# Binder notebook: a minibinder against a dual OB domain-containing protein

The target was a dual OB domain-containing protein from Pseudomonas, and the binder was a 65-residue minibinder.

Target sequence: MPYTKMLLCLACSQKPGGFCVAGKEFVAGRGAVGWVRPVNTGANSAITLDQRKYPSTYYAVKLDLIRIEFEGEDSTCFQAENHFVTAKRWTLERKFKPEMLQQVVDSPDGLWQTGCDSTRHGLNDRVHERKLAYPTTSLYLIKVGRINTIVETACDTGKKKLRGEFEYCGVTYRLWIKDIQWQKKYASFDDGEYPEDVNFLTISLGVIHTDGYAYKLIAAVY

Starting binder sequence: MNLDDVYKVVRFIDDEGKENILFFTKKGIYNFEIVKDEDGKVKALIEEYFDLQTVKFTTKIYPIQ

Co-folded model of the target and the binder:
Amino acid sequence: MPYTKMLLCLACSQKPGGFCVAGKEFVAGRGAVGWVRPVNTGANSAITLDQRKYPSTYYAVKLDLIRIEFEGEDSTCFQAENHFVTAKRWTLERKFKPEMLQQVVDSPDGLWQTGCDSTRHGLNDRVHERKLAYPTTSLYLIKVGRINTIVETACDTGKKKLRGEFEYCGVTYRLWIKDIQWQKKYASFDDGEYPEDVNFLTISLGVIHTDGYAYKLIAAVY
Amino acid sequence: MNLDDVYKVVRFIDDEGKENILFFTKKGIYNFEIVKDEDGKVKALIEEYFDLQTVKFTTKIYPIQ
């Protein structure tokens, strides 16, 4: 039987095949109850651009409180938060201000497995699949004070790539930034490093890549 | 609003340049937008309340004078 959830969207990011959308659910009588990641069935679980489109023709973005219909949980993935969407149009209930996120911040002691190998250009940026519990929490909204945005142009493709460097609970991370709005902000910037004050990050742990690792990603910057 | 329930107050200028004050309570979040006239005097407060338990929104306007 289909069911409806009210989600505060806290991530709207690029992923192969479309977008990652994720948020915290609010339930009448209980308040904020946890993370939900809308997904599709089949090999390509990413949300399409058309699926994000409201009846008003605007698109779902971060800080939207969205009503979404689902048809079941995805129990086959290590990510604990995945729910299959129906074809019903998403509707916008209200927009939150970024300052309201203090009410929904998470406080993990760290961002998944400690002591995992880093990639060449990242830092503490992945978890080997053998270290993952099934299921595991794959989404956090964390309080940070600063991010260093690193703009790089890949010499082989000419494409700009964004990483963010930040500290959390005494550990430094350098992760890919997949936040669409943050990517747009830096699209015309020269390669380099751009430190700035921020308040929150949404951090996600993506599906296992062909190299056997799940990658940590900055899905949203606030 | 019951002031005894407030555990945090945050003041900020929003993306439209308007002054806002947030009052955080266990049950919900109050946002007061400060409306000023052309002389910079406070004309009204617009309260938006989000009840975290019922997931309902209300808006009230408090004119000054």
């Amino acid at each position: 039987m289909p069911y409806t959830k009210m989600l505060l969207c806290l991530a709207c990011s690029q992923k192969p095949g479309g977008f990652c959308v994720a948020g915290k659910e609010f339930v009448a009588g209980r308040g904020a109850v946890g993370w939900v990641r809308p997904v599709n069935t089949g090999a390509n679980s990413a949300i399409t651009l058309d699926q994000r489109k409201y009846p008003s023709t605007y698109y779902a973005v971060k800080l939207d409180l969205i009503r979404i219909e689902f048809e079941g949980e995805d129990s086959t993935c290590f990510q604990a938060e995945n729910h299959f969407v129906t074809a019903k149009r998403w509707t916008l209930e209200r927009k939150f201000k970024p300052e309201m996120l203090q009410q929904v911040v998470d406080s993990p002691d760290g961002l998944w497995q400690t002591g995992c190998d880093s990639t060449r250009h990242g830092l503490n940026d992945r978890v080997h699949e053998r270290k993952l519990a099934y299921p595991t929490t794959s989404l956090y909204l964390i309080k940070v004070g600063r991010i260093n945005t690193i703009v790089e142009t890949a010499c082989d493709t000419g494409k700009k790539k964004l990483r963010g460097e930040f500290e959390y609970c005494g550990v430094t991370y350098r992760l890919w930034i997949k936040d669409i709005q943050w990517q747009k902000k830096y699209a015309s910037f020269d390669d380099g490093e751009y430190p700035e004050d921020v308040n929150f990050l949404t951090i996600s742990l993506g599906v296992i890549h062909t190299d056997g690792y799940a990658y940590k990603l900055i899905a949203a910057v606030y | 609003m019951n002031l005894d329930d407030v555990y945090k107050v945050v003041r900020f200028i929003d993306d439209e340049g308007k002054e806002n004050i947030l009052f955080f309570t266990k049950k919900g979040i109050y946002n007061f937008e400060i409306v000023k006239d052309e002389d910079g005097k406070v004309k009204a407060l617009i309260e938006e309340y989000f009840d975290l338990q019922t997931v309902k929104f209300t808006t009230k306007i408090y004119p000054i004078q």

Every structure and outcome below was computed; none was measured in the laboratory.

## Lys8 to Arg and Gln53 to Glu

The affinity of the Lys8 to Arg, Gln53 to Glu variant for the target was estimated to be close to that of the running best, here the starting design, which was kept. Residue 8 lies in the binder's first strand and residue 53 in a loop. The first change kept a positive charge; the second introduced a negative one. Neither design was placed on the target with confidence, so contacts could not explain the result.

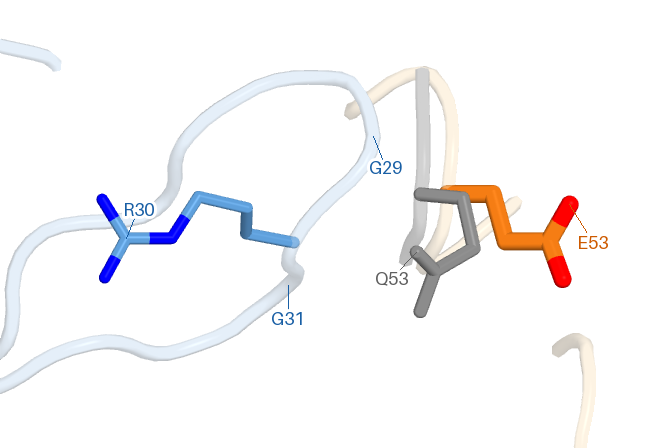
Close-up of Gln53 to Glu, with the old side chain in gray, the new one in orange and the target's Gly29, Arg30 and Gly31 in blue. These views use one predicted model apiece and draw its polar contacts as dashes; only those that persist from model to model count as bonds in the text.

## Leu52 to Phe and Gln53 to Glu

The Leu52 to Phe, Gln53 to Glu form of the binder was predicted to grip the target about as tightly as the running best. The starting design stayed in place. Both residues sit in the loop before the last strand, where the first change put an aromatic ring in place of a smaller greasy side chain. With no reliable pose before or after, the effect of that ring could not be read from contacts.

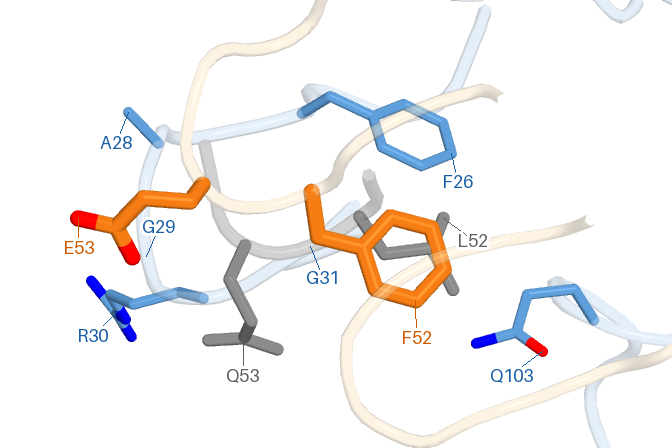
Close-up of Leu52 to Phe and Gln53 to Glu, with the target's Phe26, Ala28, Gly29, Arg30, Gly31 and Gln103.

## Gln53 to Asn

Note on Gln53 to Asn: predicted binding stayed put, and the starting design was retained. Asparagine carries the same amide group as glutamine on a shorter side chain, so this was a small change in size with little change in chemistry. Again the model gave no trustworthy interface for either version, leaving the contacts silent.

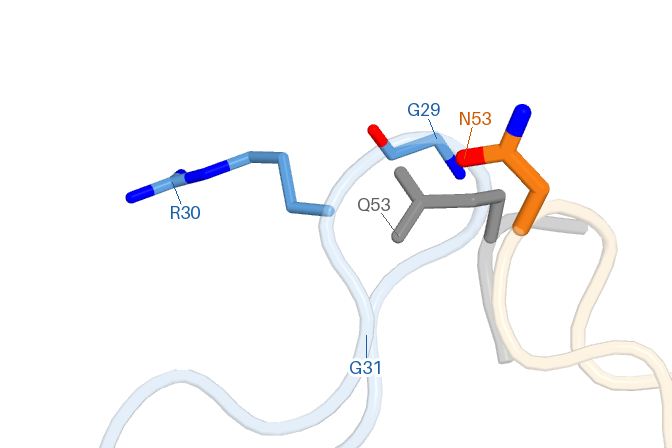
Close-up of Gln53 to Asn, with the target's Gly29, Arg30 and Gly31.

## Val55 to Leu

The Val55 to Leu variant was set against the running best, and its computed binding to the target was found to be superior. It became the new running best. Residue 55 is in the fifth strand. The starting design had offered no dependable contacts there, whereas Leu55 was modelled against the target's Met6, Phe26, Val27 and Ala28. Leucine is slightly larger than valine and equally greasy, which may suit this mostly hydrophobic patch.

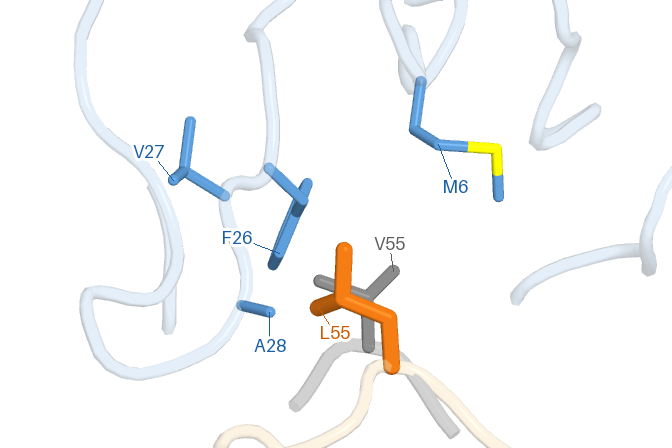
Close-up of Val55 to Leu, with the target's Met6, Phe26, Val27 and Ala28.

## Phe12 to Leu

The Phe12 to Leu variant's affinity for the target was estimated to be far lower than that of the running best, so the change was dropped. In the first strand, Phe12 had been modelled against the target's Lys97 and Glu99. With leucine, the confident pose disappeared altogether. Leucine is still hydrophobic but lacks the aromatic ring, which may be what this position needs.

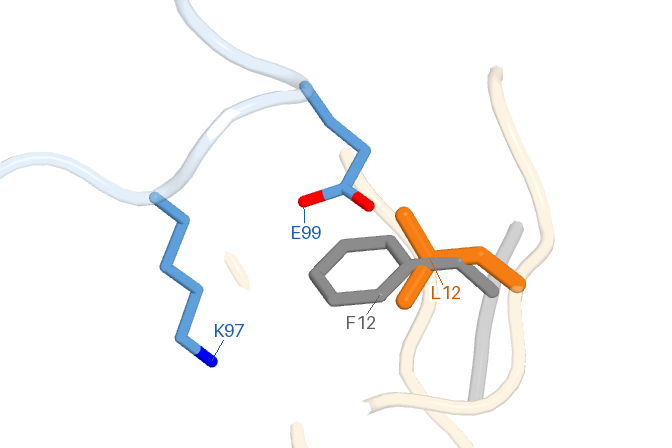
Close-up of Phe12 to Leu, with the target's Lys97 and Glu99.

## Tyr7 to Lys and Lys60 to Thr

The Tyr7 to Lys, Lys60 to Thr form of the binder was predicted to grip the target about as tightly as the running best, which was left unchanged. Tyr7, in the first strand, had made a hydrogen bond to the target's Gln103; Lys7 made no lasting contact. Residue 60, in the fifth strand, had none before or after. Neighboring Lys8 also lost its contact with the target's Gln102. The unchanged ranking suggests that the tyrosine's hydrogen bond contributed little.

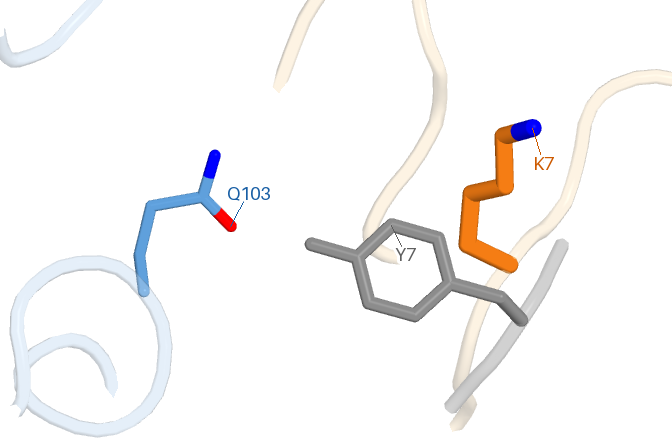
Close-up of Tyr7 to Lys, with the target's Gln103.

## Lys8 to Glu and Phe12 to Val

Note on Lys8 to Glu with Phe12 to Val: predicted binding went down, and neither change was carried forward. Glu8 kept only a marginal contact with the target's Gln102, and Val12 touched Glu99 but no longer Lys97. Elsewhere, the binder's Phe24 lost Met100, its Asn31 lost Lys97, and its Asp14 came close to Glu99, a pairing of like charges. Valine's smaller, ringless side chain may have weakened this edge, but the two changes were not separated.

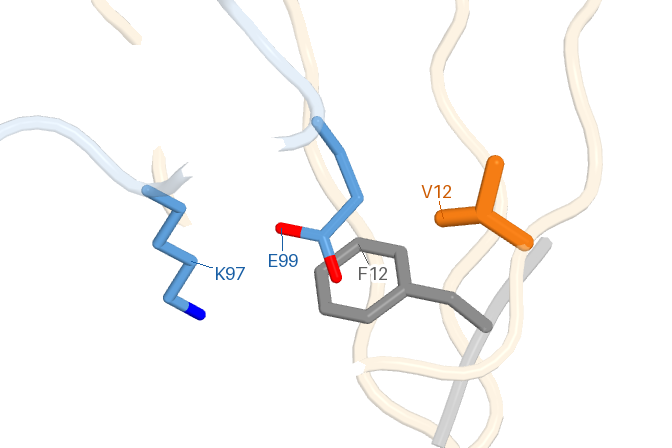
Close-up of Phe12 to Val, with the target's Lys97 and Glu99.

## Asp4 to Lys and Leu52 to Phe

The Asp4 to Lys, Leu52 to Phe variant was set against the running best, and its binding to the target was predicted to be superior. Both changes were carried forward. Residue 4, in a loop, had no steady contact in either version. Leu52 had rested on the target's Phe26; Phe52 reached Phe26, Gly31 and Gln103 while keeping a backbone-to-backbone hydrogen bond with Gly29. The binder's Phe50 also gained Leu65. The larger aromatic surface is a plausible reason, though Asp4 to Lys was not tested alone.

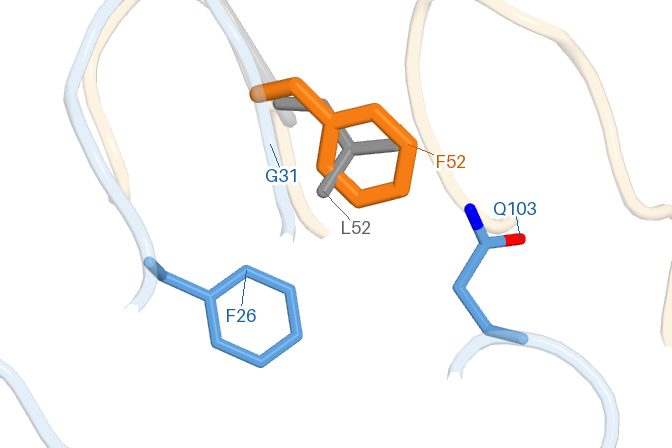
Close-up of Leu52 to Phe, with the target's Phe26, Gly31 and Gln103.

## Tyr7 to Phe, Lys8 to Arg, Asn20 to Ala and Phe50 to Gln

The affinity of the variant with Tyr7 to Phe, Lys8 to Arg, Asn20 to Ala and Phe50 to Gln was estimated to be far lower than that of the running best, which stood. The confident pose was gone. Before, Tyr7 had bonded to the target's Gln103, Lys8 had met Gln102, Asn20 had made slight contact with Lys97, and Phe50, in the fourth strand, had covered Phe26, Leu65 and Phe96. Polar glutamine seems a poor match for that greasy trio, but four simultaneous changes leave the cause open.

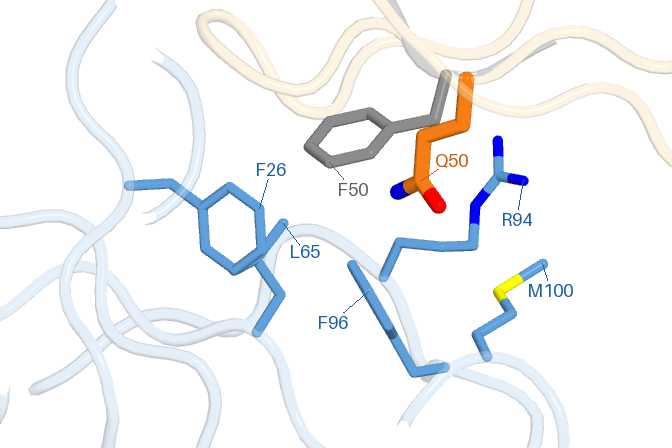
Close-up of Phe50 to Gln, with the variant laid onto the earlier design's pose and the target's Phe26, Leu65, Arg94, Phe96 and Met100.

## Phe52 to Ile and Gln53 to Val

The Phe52 to Ile, Gln53 to Val form of the binder was predicted to grip the target far less tightly than the running best, and it was set aside. Phe52's contacts with the target's Phe26, Gly31 and Gln103 could no longer be placed with confidence, nor could the backbone hydrogen bonds that residues 52 and 53 had shared with Gly29. Isoleucine is greasy but has no ring, which may matter here; the part played by Val53 was not isolated.

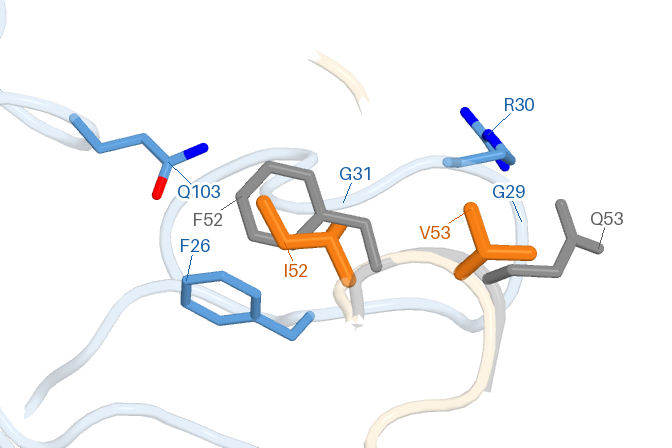
Close-up of Phe52 to Ile and Gln53 to Val, with the target's Phe26, Gly29, Arg30, Gly31 and Gln103.

## Glu48 to Asp and Tyr49 to Phe

Note on Glu48 to Asp with Tyr49 to Phe: predicted binding went up, and both changes joined the running best. In the fourth strand, Asp48 preserved the salt bridge that Glu48 had made with the target's Arg94, as its matching negative charge would allow. Residue 49 had no steady contact in either form. The binder's Lys56 gained a salt bridge with Glu93, while Gln53 lost its backbone hydrogen bond with Gly29. The new charge pair may have helped, but neither change was isolated.

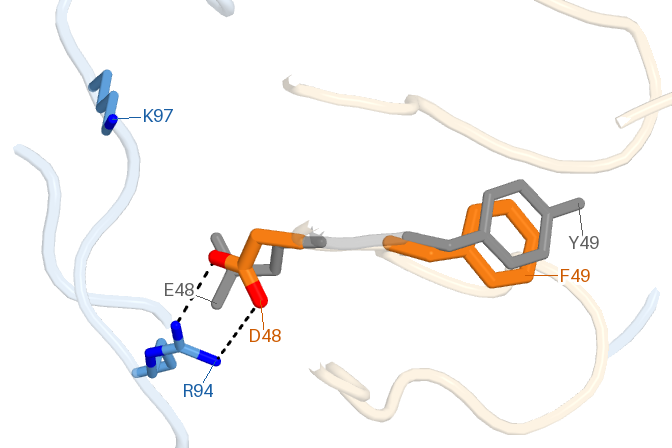
Close-up of Glu48 to Asp and Tyr49 to Phe, with the target's Arg94 and Lys97.

## Lys8 to Glu and Asp39 to Lys

The Lys8 to Glu, Asp39 to Lys variant was set against the running best, and its binding to the target was predicted to be inferior. The running best was kept. Glu8 still rested against the target's Gln102, as Lys8 had, and residue 39, in a loop, had no steady contact in either version. The one recorded loss was between the binder's Asn31 and the target's Lys97. That might have contributed, but the contacts do not show which change caused it.

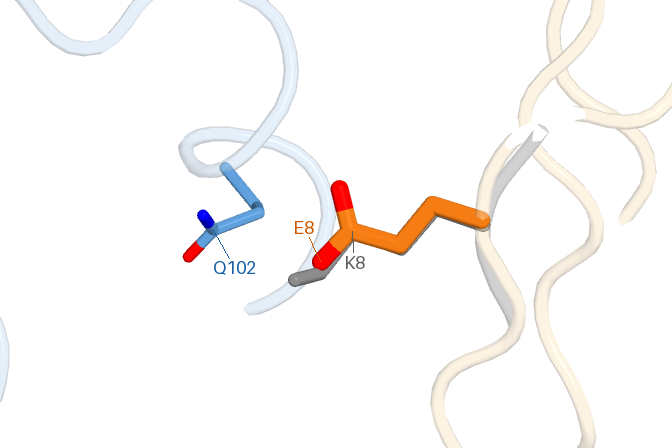
Close-up of Lys8 to Glu, with the target's Gln102.

## Tyr7 to Lys, Lys8 to Glu, Lys27 to Ser and Phe32 to Tyr

The affinity of the variant with Tyr7 to Lys, Lys8 to Glu, Lys27 to Ser and Phe32 to Tyr was estimated to be higher than that of the running best, and all four changes were carried forward. Lys7 gave up the hydrogen bond to the target's Gln103, while Glu8 kept Lys8's contact with Gln102. Residues 27, in a loop, and 32, in the third strand, had no steady contacts before or after. The listed contacts therefore do not explain the gain.

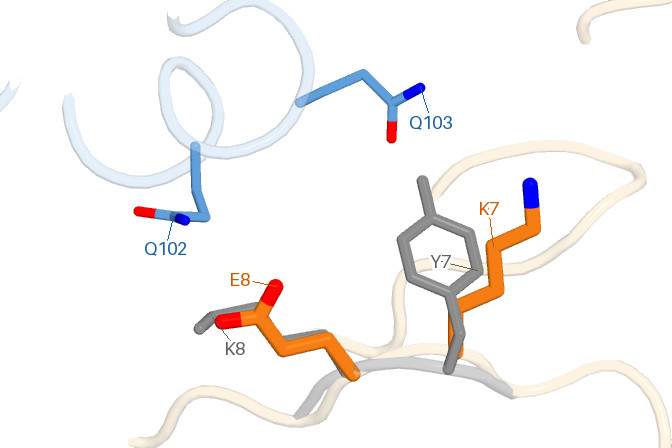
Close-up of Tyr7 to Lys and Lys8 to Glu, with the target's Gln102 and Gln103.

## Phe50 to Thr and Leu55 to Trp

The Phe50 to Thr, Leu55 to Trp form of the binder was predicted to grip the target far less tightly than the running best, so it was not kept. The reliable pose vanished, and with it Phe50's contacts with the target's Phe26, Leu65 and Phe96 and Leu55's with Met6, Phe26, Val27 and Ala28. Threonine is smaller and more polar than phenylalanine, and tryptophan is much bulkier than leucine. Either mismatch could be responsible.

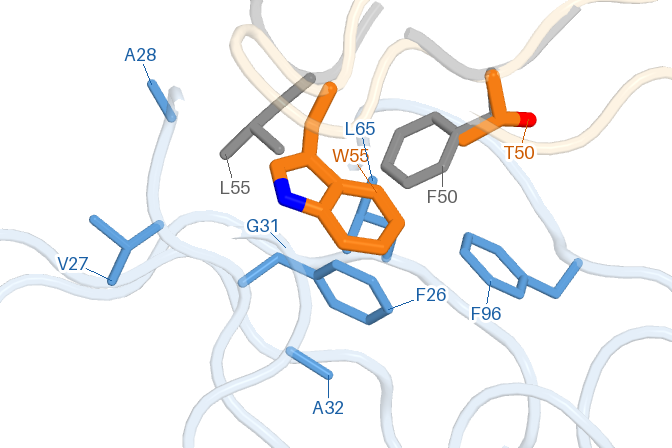
Close-up of Phe50 to Thr and Leu55 to Trp, with the variant laid onto the earlier design's pose and the target's Phe26, Val27, Ala28, Gly31, Ala32, Leu65 and Phe96.

## Glu8 to His, Phe12 to Thr, Phe24 to Asn and Phe52 to Thr

Note on Glu8 to His, Phe12 to Thr, Phe24 to Asn and Phe52 to Thr: predicted binding went down by a large margin, and the running best stood. Confident placement was lost. Glu8 had touched the target's Gln102; Phe12, Glu99; Phe24, in the second strand, Met100, Gln102 and Gln103; and Phe52, Phe26, Gly31 and Gln103. Replacing three aromatic rings with small polar groups probably stripped away much of the contact surface, though no single change can be blamed.

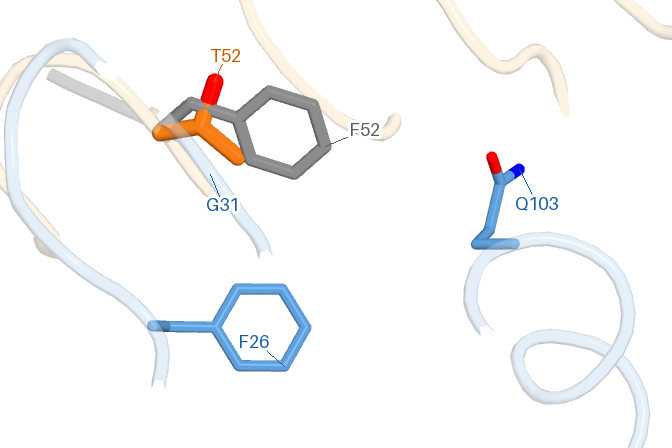
Close-up of Phe52 to Thr, with the target's Phe26, Gly31 and Gln103.

## The final design

The variant with Tyr7 to Lys, Lys8 to Glu, Lys27 to Ser and Phe32 to Tyr, built on the earlier retained changes, was the overall best. It was predicted to bind far better than the starting design, with a confident interface.

Final binder sequence: MNLKDVKEVVRFIDDEGKENILFFTKSGIYNYEIVKDEDGKVKALIEDFFDFQTLKFTTKIYPIQ

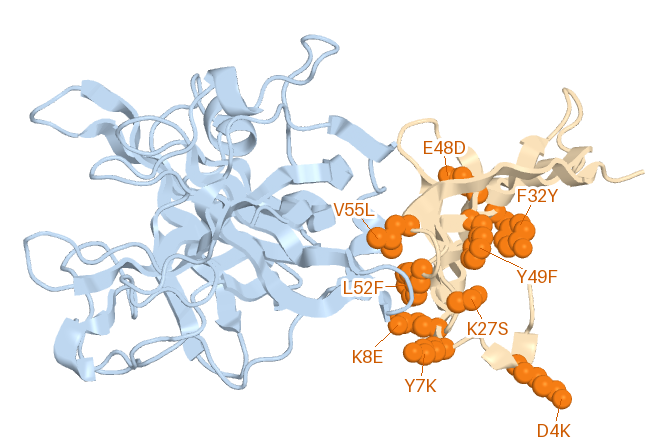
The whole final complex, with the target in pale blue, the binder in pale orange and the side chains that differ from the start shown as orange spheres.

## What this target wants from a binder

The predictions favor a greasy, largely aromatic center. Phe50 covers the target's Phe26, Leu65 and Phe96, and Phe52 adds Phe26, Gly31 and Gln103. Polar replacements at 50, and isoleucine or threonine at 52, appeared only in variants that fared far worse, always alongside other changes. Position 55 favors leucine: valine ranked lower when tested alone, and tryptophan failed in company with another change.

Phe12, against Glu99, has the clearest support for an aromatic ring, since leucine alone was far worse. Phe24 likely helps through Met100, Gln102 and Gln103, although its replacement was never isolated.

Around this center, charge should be matched: a negative side chain at 48 for Arg94, and a positive one at 56 for Glu93, even though Lys56 also lies near the like-charged Arg67. Asn20 and Asn31 offer polar partners for Lys97. Positions 7 and 8 look more forgiving: lysine at 7 was tolerated, and both lysine and glutamate at 8 occurred in designs that ranked well.

The predictions advise against trimming the aromatic residues, placing polar groups against the greasy patch, or bringing negative charge close to Glu99.